# Substitutions in a nanobody designed against a PASTA domain-containing protein

The target was a PASTA domain-containing protein from Streptomycetaceae, possibly a single domain of it. The site comprised two helical stretches and a loop following the second. All structures and binding outcomes described here came from calculation, not experiment.

Target sequence: MDENEAQQVANTLRRLGIRGIVSPEDLDNPNGRWRVYDSADATTRRDITDEALTVIAGRSQQGGPARGFVVPQSR

Starting nanobody: QVQLQESGGGLVQPGGSLRLSCAASGSISSYLLLGWYRQPPGKQREWVATIFSSGKTLYADSVKGRFAISRDNAKNTVYLQMNDLKPEDTAVYYCNALSSTEESWGQGTQVTVSS

This is the structural model for those sequences.
Amino acid sequence: MDENEAQQVANTLRRLGIRGIVSPEDLDNPNGRWRVYDSADATTRRDITDEALTVIAGRSQQGGPARGFVVPQSR
Amino acid sequence: QVQLQESGGGLVQPGGSLRLSCAASGSISSYLLLGWYRQPPGKQREWVATIFSSGKTLYADSVKGRFAISRDNAKNTVYLQMNDLKPEDTAVYYCNALSSTEESWGQGTQVTVSS
Repeated sequence: MDENEAQQVANTLRRLGIRGIVSPEDLDNPNGRWRVYDSADATTRRDITDEALTVIAGRSQQGGPARGFVVPQSR
Repeated sequence: QVQLQESGGGLVQPGGSLRLSCAASGSISSYLLLGWYRQPPGKQREWVATIFSSGKTLYADSVKGRFAISRDNAKNTVYLQMNDLKPEDTAVYYCNALSSTEESWGQGTQVTVSS
């Protein structure tokens, strides 16, 4: 996802109480691809973008603000 | 906030197909995602399919391989192609748009799959 979509995802995750850290895939290239991670530590982080987007999509099933939901890669 | 209007619902036989349309009153490119939800008779609204601004699509397990979500940015319209329809797909189908600050719903279109 690009930076604009990434900012919307980050704001949505925060507003809905969903865990995930949005950051550039290459920290030295913010014009490149952005992803969602389980950690801020670039050396240990896992890409959890697909899981996070699935949680955002499934949240709307409830018809309101999401309850806290751990992204599937919380292990 | 965009206004959403669904169309294309109707009565169809099992195994049949329908294409739903969701027309937006303004640009859909400003929304993080657009999606389709459905409310079966007497049940809670459930998620069906989502298309993100990146073009990524996601589907509920019950519709994977049968339904396809797409969009036409020039027309500010989102589509749901429904194939191999089953009686359990009977529901009011709602279009939804979500941004970081707001969520919009259409008024719904009835889909009835009857044998």

Numbering is sequential along each chain, rather than by an antibody scheme. Initially, the nanobody's CDR1 lay against the first helix, CDR2 bridged both helices, CDR3 reached target R15, R59 and S60, and the framework met target A57 and Q61. Each candidate was made from, and compared with, the running best. All substitutions were in the nanobody.

## S53D + S100M

S53D + S100M was computed to be strongly unfavorable. S53 in CDR2 had hydrogen-bonded to target E5, and the backbone of S100 in CDR3 to target R15. No reliable pose emerged, although aspartate might have repelled the glutamate.

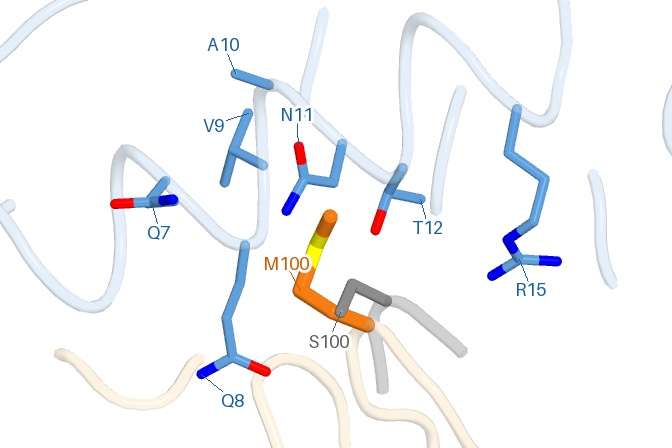
S100M overlaid on the earlier pose near target Q8, N11, T12 and R15, with the old side chain gray, the new one orange and target residues blue. Dashes in these pictures mark polar contacts in a single prediction; the text counts only contacts that most of the models share.

## L32V + S53R

The calculation disfavored L32V + S53R, and the binding mode became uncertain. L32 in CDR1 had rested against target E5, Q8, V9 and T12, a surface that the shorter valine may have covered less well. Arginine, though opposite in charge to target E5, was much bulkier than the serine bonded there.

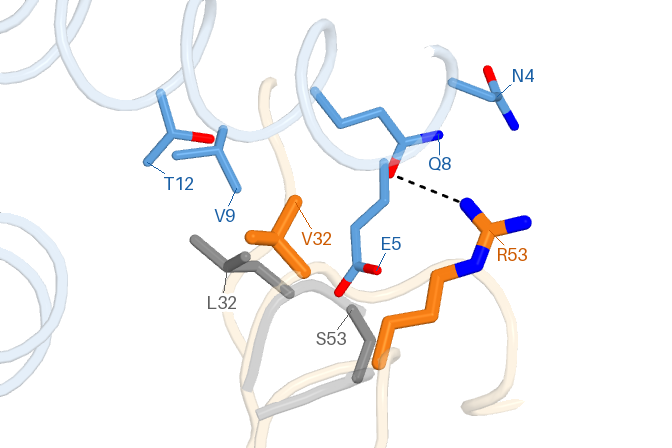
L32V + S53R near target E5, Q8, V9 and T12.

## S30L + S100A

S30L + S100A left predicted binding essentially unchanged, and the starting design was retained. CDR1 position 30 only grazed target Q8 with either side chain. A100 met target N11 and kept the backbone bond to target R15, suggesting that the serine hydroxyl was dispensable.

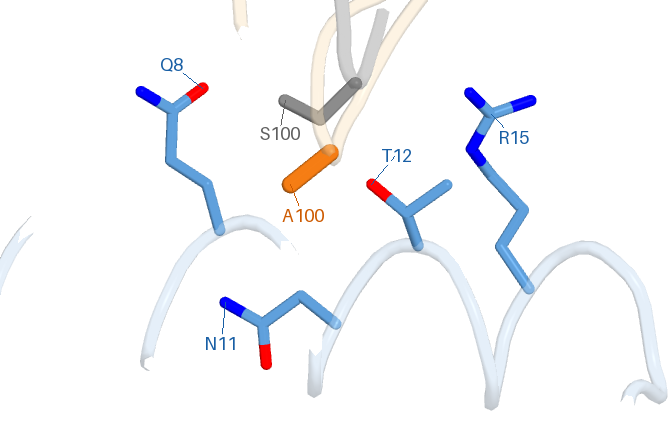
S100A near target Q8, N11, T12 and R15.

## Y31N + S99P + S100R

Y31N + S99P + S100R was predicted to bind much more weakly, with no dependable pose. Y31 had only brushed target Q8, whereas both serines had bonded to target R15 through their backbones. Proline could have distorted CDR3, and arginine could have repelled target R15.

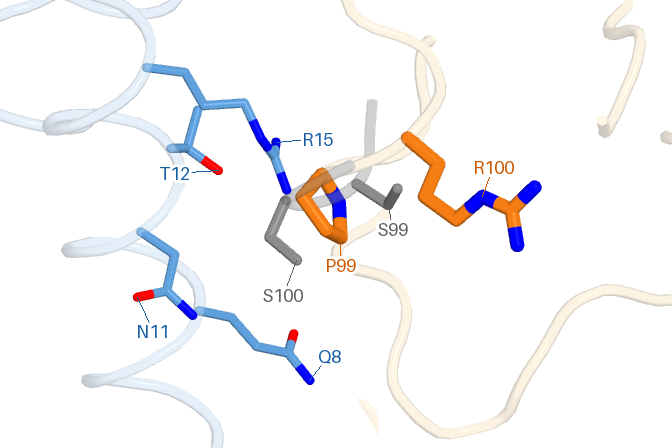
S99P + S100R near target N11, T12 and R15.

## F52V + N96F + S99A

Binding was predicted to be far worse with F52V + N96F + S99A, which could not be placed reliably. Valine removed the CDR2 ring that had leaned on target L53, possibly leaving a gap. N96 had made no stable target contact, and alanine could in principle have kept the backbone bond from position 99 to target R15.

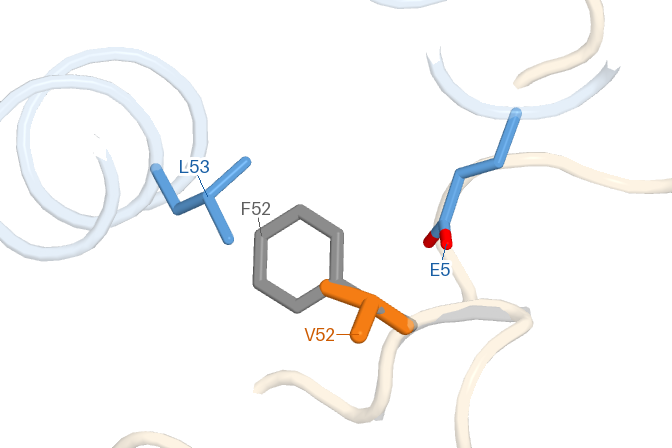
F52V overlaid on the earlier pose near target E5 and L53.

## F52L + S54T

F52L + S54T was computed to be unfavorable, and its placement was uncertain. Leucine offered target L53 less surface than phenylalanine had. Threonine retained the hydroxyl with which S54 had bonded to target E5, but its branching may have suited this part of CDR2 poorly.

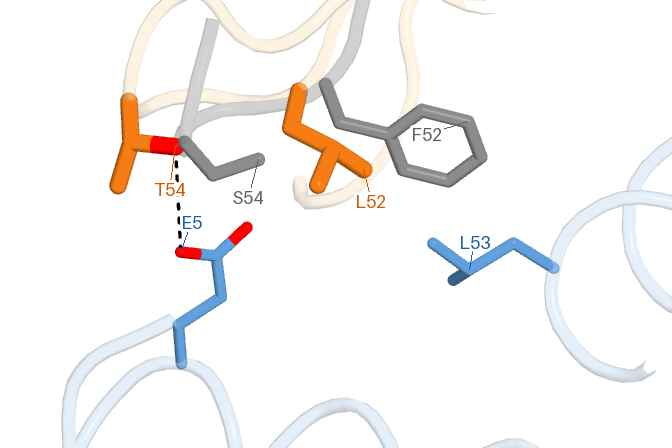
F52L + S54T near target E5 and L53.

## F52D + S100Y

The calculation strongly disfavored F52D + S100Y and yielded no trustworthy pose. Aspartate replaced the hydrophobic partner of target L53 with a charge, while tyrosine added bulk beside target R15. Either could have been responsible.

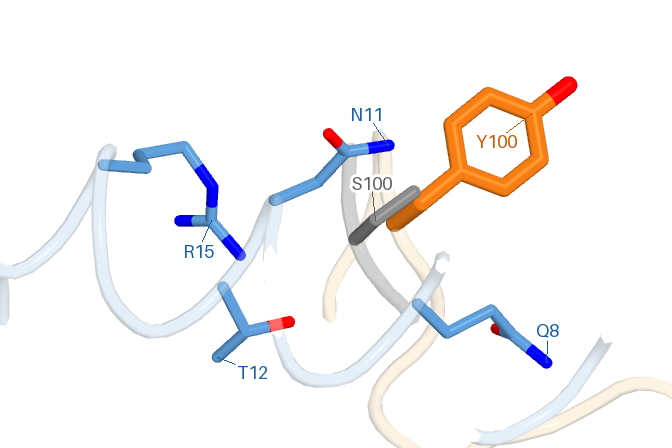
S100Y overlaid on the earlier pose near target Q8, N11 and R15.

## K56R + S100D

K56R + S100D was predicted to bind more tightly and became the running best. In CDR2, R56 kept the lysine's contact with target L53 and added a salt bridge to target D50, despite approaching the like-charged target R35. D100 retained the backbone bond to target R15, met target Q8 and hydrogen-bonded to target N11. Both new polar interactions plausibly contributed.

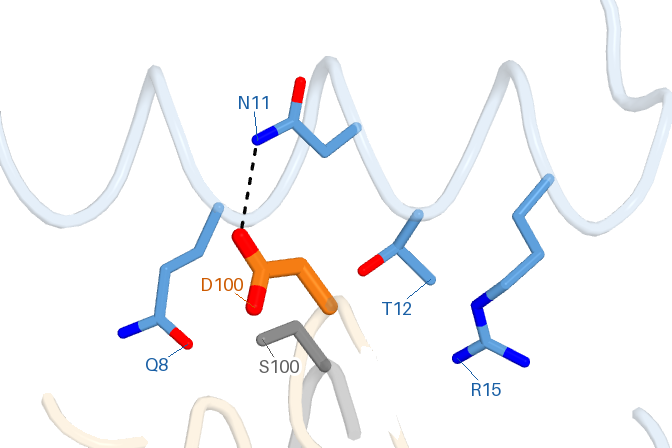
S100D near target Q8, N11, T12 and R15.

## F52Y + L58I + Y59F

The calculation favored F52Y + L58I + Y59F, and all three were carried forward. Y52 preserved the ring contact with target L53 and added a hydrogen bond to its backbone, a possible source of the gain. I58 touched target L53 as leucine had, and position 59 stayed off the interface. Framework R45 also gained a bond to the backbone of target S60.

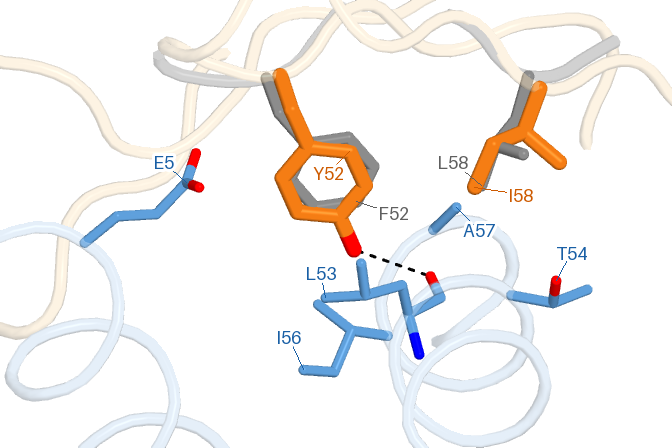
F52Y + L58I near target L53, T54, I56 and A57.

## L98Q + E103Q

L98Q + E103Q was predicted to bind far worse. In CDR3, L98 had lain against target R59 and E103 had formed a salt bridge with it. Q98 instead bonded to target S60, and Q103 only skimmed the loop. Framework Y37 also lost its bond to target R59, suggesting that the hold on this arginine mattered.

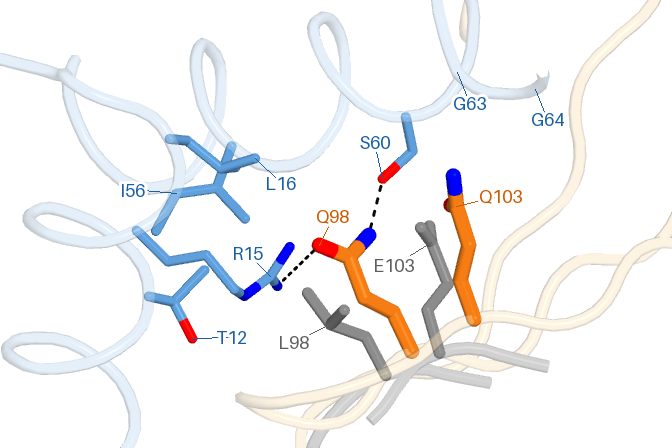
L98Q + E103Q near target R15, I56, S60 and G63.

## Y31L + S54G

Y31L + S54G was computed to be strongly favorable and became the running best. Position 31 still only brushed target Q8, and G54 gave up the side-chain bond to target E5 while keeping the backbone one. Farther away, framework Q44 and R45 gained hydrogen bonds to target G63 and Q62, respectively. The local contacts did not explain the gain, though glycine may have let CDR2 settle more easily.

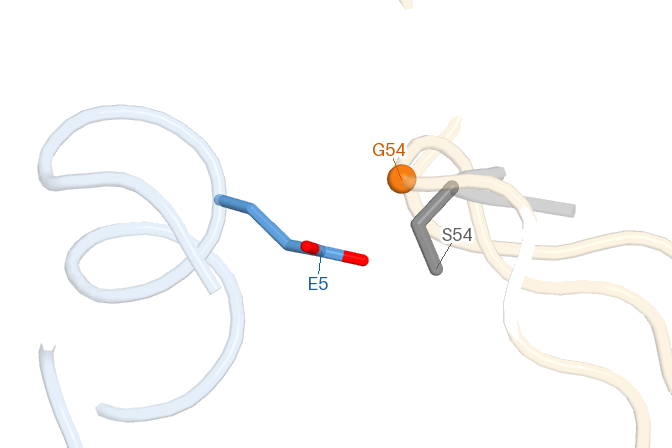
S54G beside target E5.

## S30G + G54L

S30G + G54L was predicted to bind more weakly. Position 30 lost the backbone hydrogen bond it had by then formed with target Q8, and framework R45 lost a bond to target Q62. L54 kept its backbone bond to target E5 and also touched target M1 and D2, but the added surface evidently did not compensate.

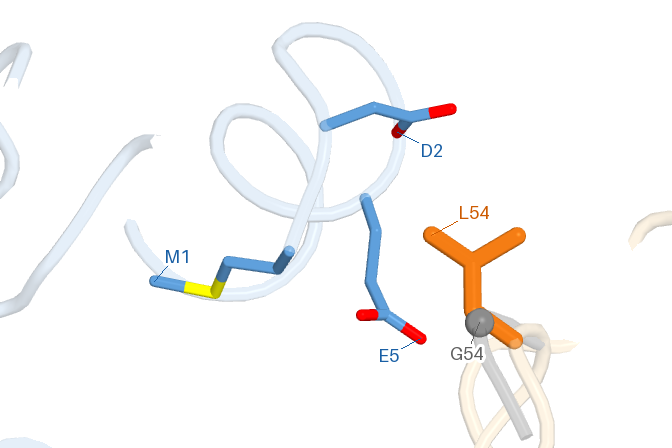
G54L near target M1, D2 and E5.

## G54K + S99W

G54K + S99W was heavily disfavored by the calculation, and no pose was dependable. Both original residues had bonded through their backbones, to target E5 and R15 respectively. Large side chains may have obstructed these close approaches, even with lysine facing an acidic patch.

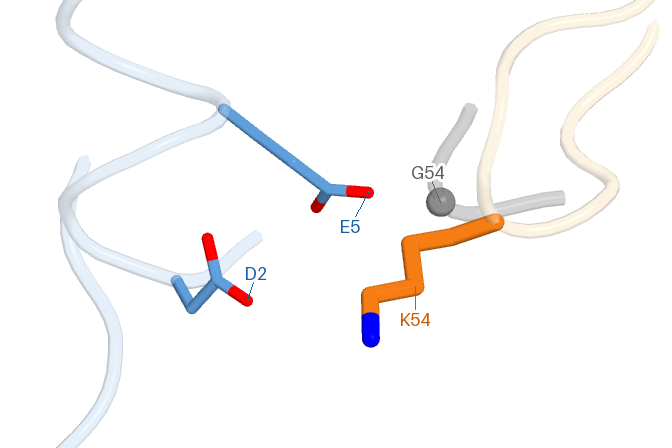
G54K near target D2 and E5.

## S30N + S53N + R56F

Predicted binding was much weaker with S30N + S53N + R56F. The asparagines lost the serines' hydrogen bonds to target Q8 and E5. F56 still touched target D50 and L53 but could not form a salt bridge. Relieving the like-charge approach to target R35 apparently did not offset these losses.

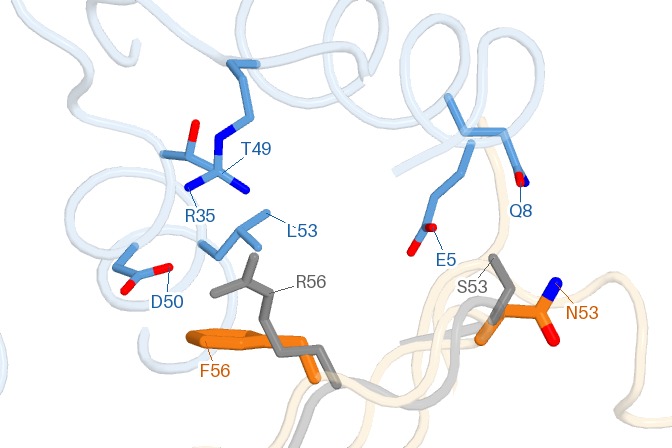
R56F + S53N near target E5, R35, D50 and L53.

## N96Y + D100N

N96Y + D100N was computed to be highly unfavorable. N96 had by then formed a hydrogen bond to target R59, whereas Y96 merely grazed target A57. N100 kept the backbone bond to target R15 but lost the bond to target N11. The pose shifted and framework contacts with the loop were lost, perhaps to accommodate the tyrosine.

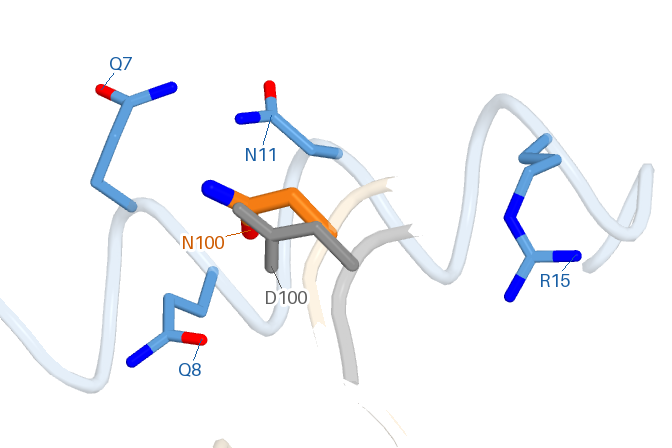
D100N near target Q8, N11 and R15.

## G54E + D100T + E103D

G54E + D100T + E103D was predicted to bind much worse, and its pose was unresolved. Glutamate placed an acid beside target E5, and threonine removed the carboxylate near target N11 and R15. D103 may have been too short to reach target R59 and S60 as E103 had.

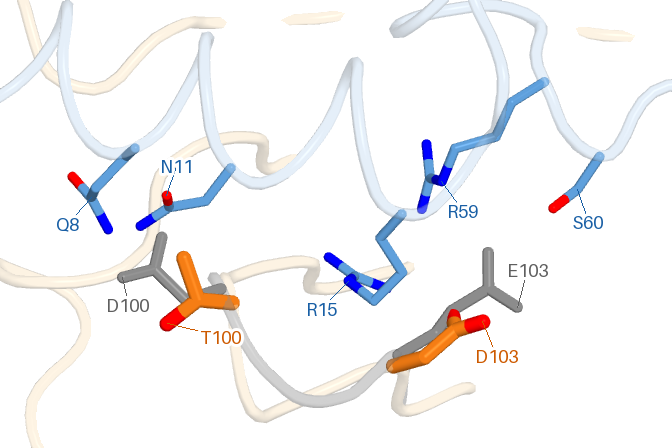
D100T + E103D overlaid on the earlier pose near target N11, R15, R59 and S60.

## L31Y + R56K + D100S

The calculation strongly disfavored L31Y + R56K + D100S, which restored three starting residues. Y31 remained marginal at target Q8, and K56 kept the salt bridge to target D50. S100 lost the contacts with target Q8 and N11, and framework Y37 lost backbone bonds to target R59 and S60. The result was consistent with a role for D100 but did not isolate it.

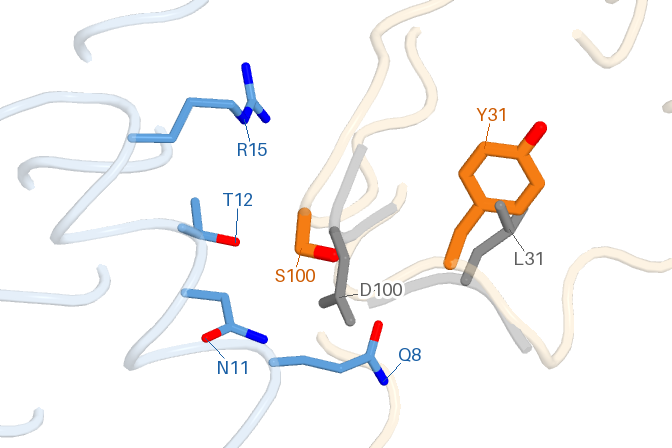
D100S + L31Y near target Q8, N11 and R15.

## Y52W + G54S + I58L

Y52W + G54S + I58L was predicted to bind far more weakly. W52 spread across target V9, L53 and I56 but lost the bond to the backbone of target L53, and L58 lacked the isoleucine's contact with target T54. S54 regained its side-chain bond to target E5. L32 lost contact with target V9, possibly displaced by the larger ring.

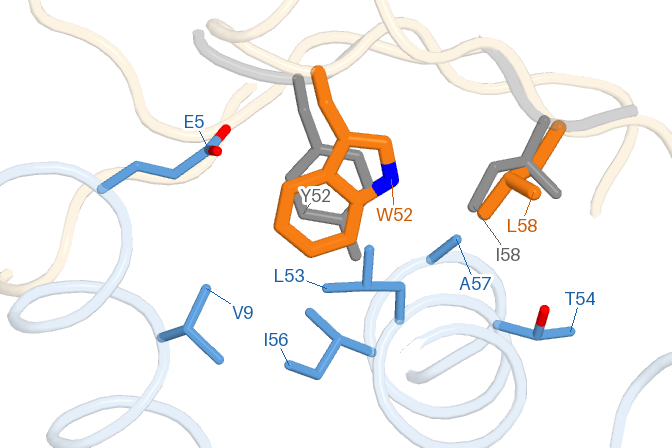
Y52W + I58L near target V9, L53, T54 and I56.

## L31Y + L98F + D100T

L31Y + L98F + D100T was computed to be very unfavorable, leaving no reliable pose. Phenylalanine may have crowded target R59 where leucine had fitted, and threonine replaced the aspartate bonded to target N11. The slight contact of position 31 with target Q8 offered no explanation.

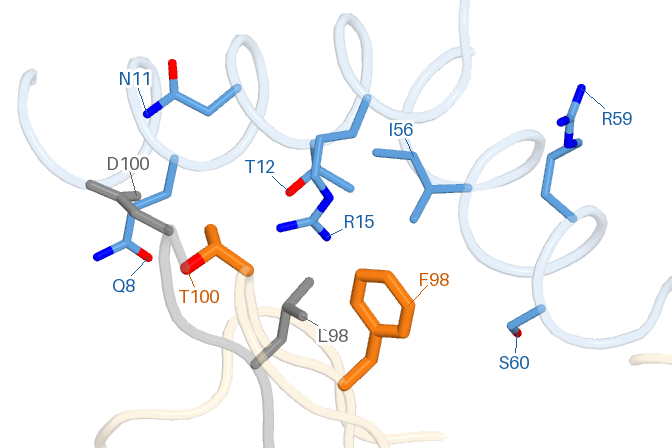
D100T + L98F near target N11, R15, R59 and S60.

## Final design and target preferences

The best design overall carried Y31L + F52Y + S54G + K56R + L58I + Y59F + S100D. It had a confidently modelled interface and was predicted to bind far better than the starting nanobody.

Final nanobody: QVQLQESGGGLVQPGGSLRLSCAASGSISSLLLLGWYRQPPGKQREWVATIYSGGRTIFADSVKGRFAISRDNAKNTVYLQMNDLKPEDTAVYYCNALSDTEESWGQGTQVTVSS

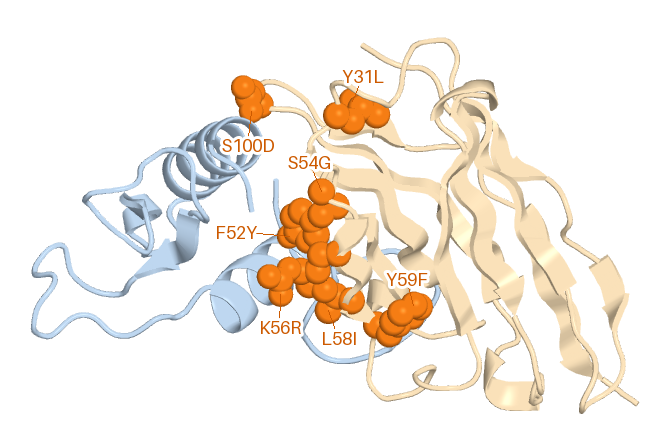
The final complex, with the target pale blue, the nanobody pale orange and side chains differing from the start as orange spheres.

Because substitutions were always combined, preferences at single positions remain inferences. Along the first helix, the predictions favored leucine at 32 against target V9 and T12, serine at 53 and glycine at 54 beside target E5, and serine at 99 and aspartate at 100 by target N11 and R15. On the second helix, they favored tyrosine at 52 and isoleucine at 58 around target L53, with arginine at 56 pairing with target D50. Target R59 was best served by N96, L98 and E103, while framework Y37, Q44, R45 and W47 held the helix end and loop, largely through the target's backbone.

The predictions disfavored candidates with a nonaromatic or oversized residue at 52, larger side chains at 53, 54, 96 or 99, or a neutral or shorter residue at 103. Overall, they favored well-placed hydrogen bonds and salt bridges around modest hydrophobic contacts over added bulk.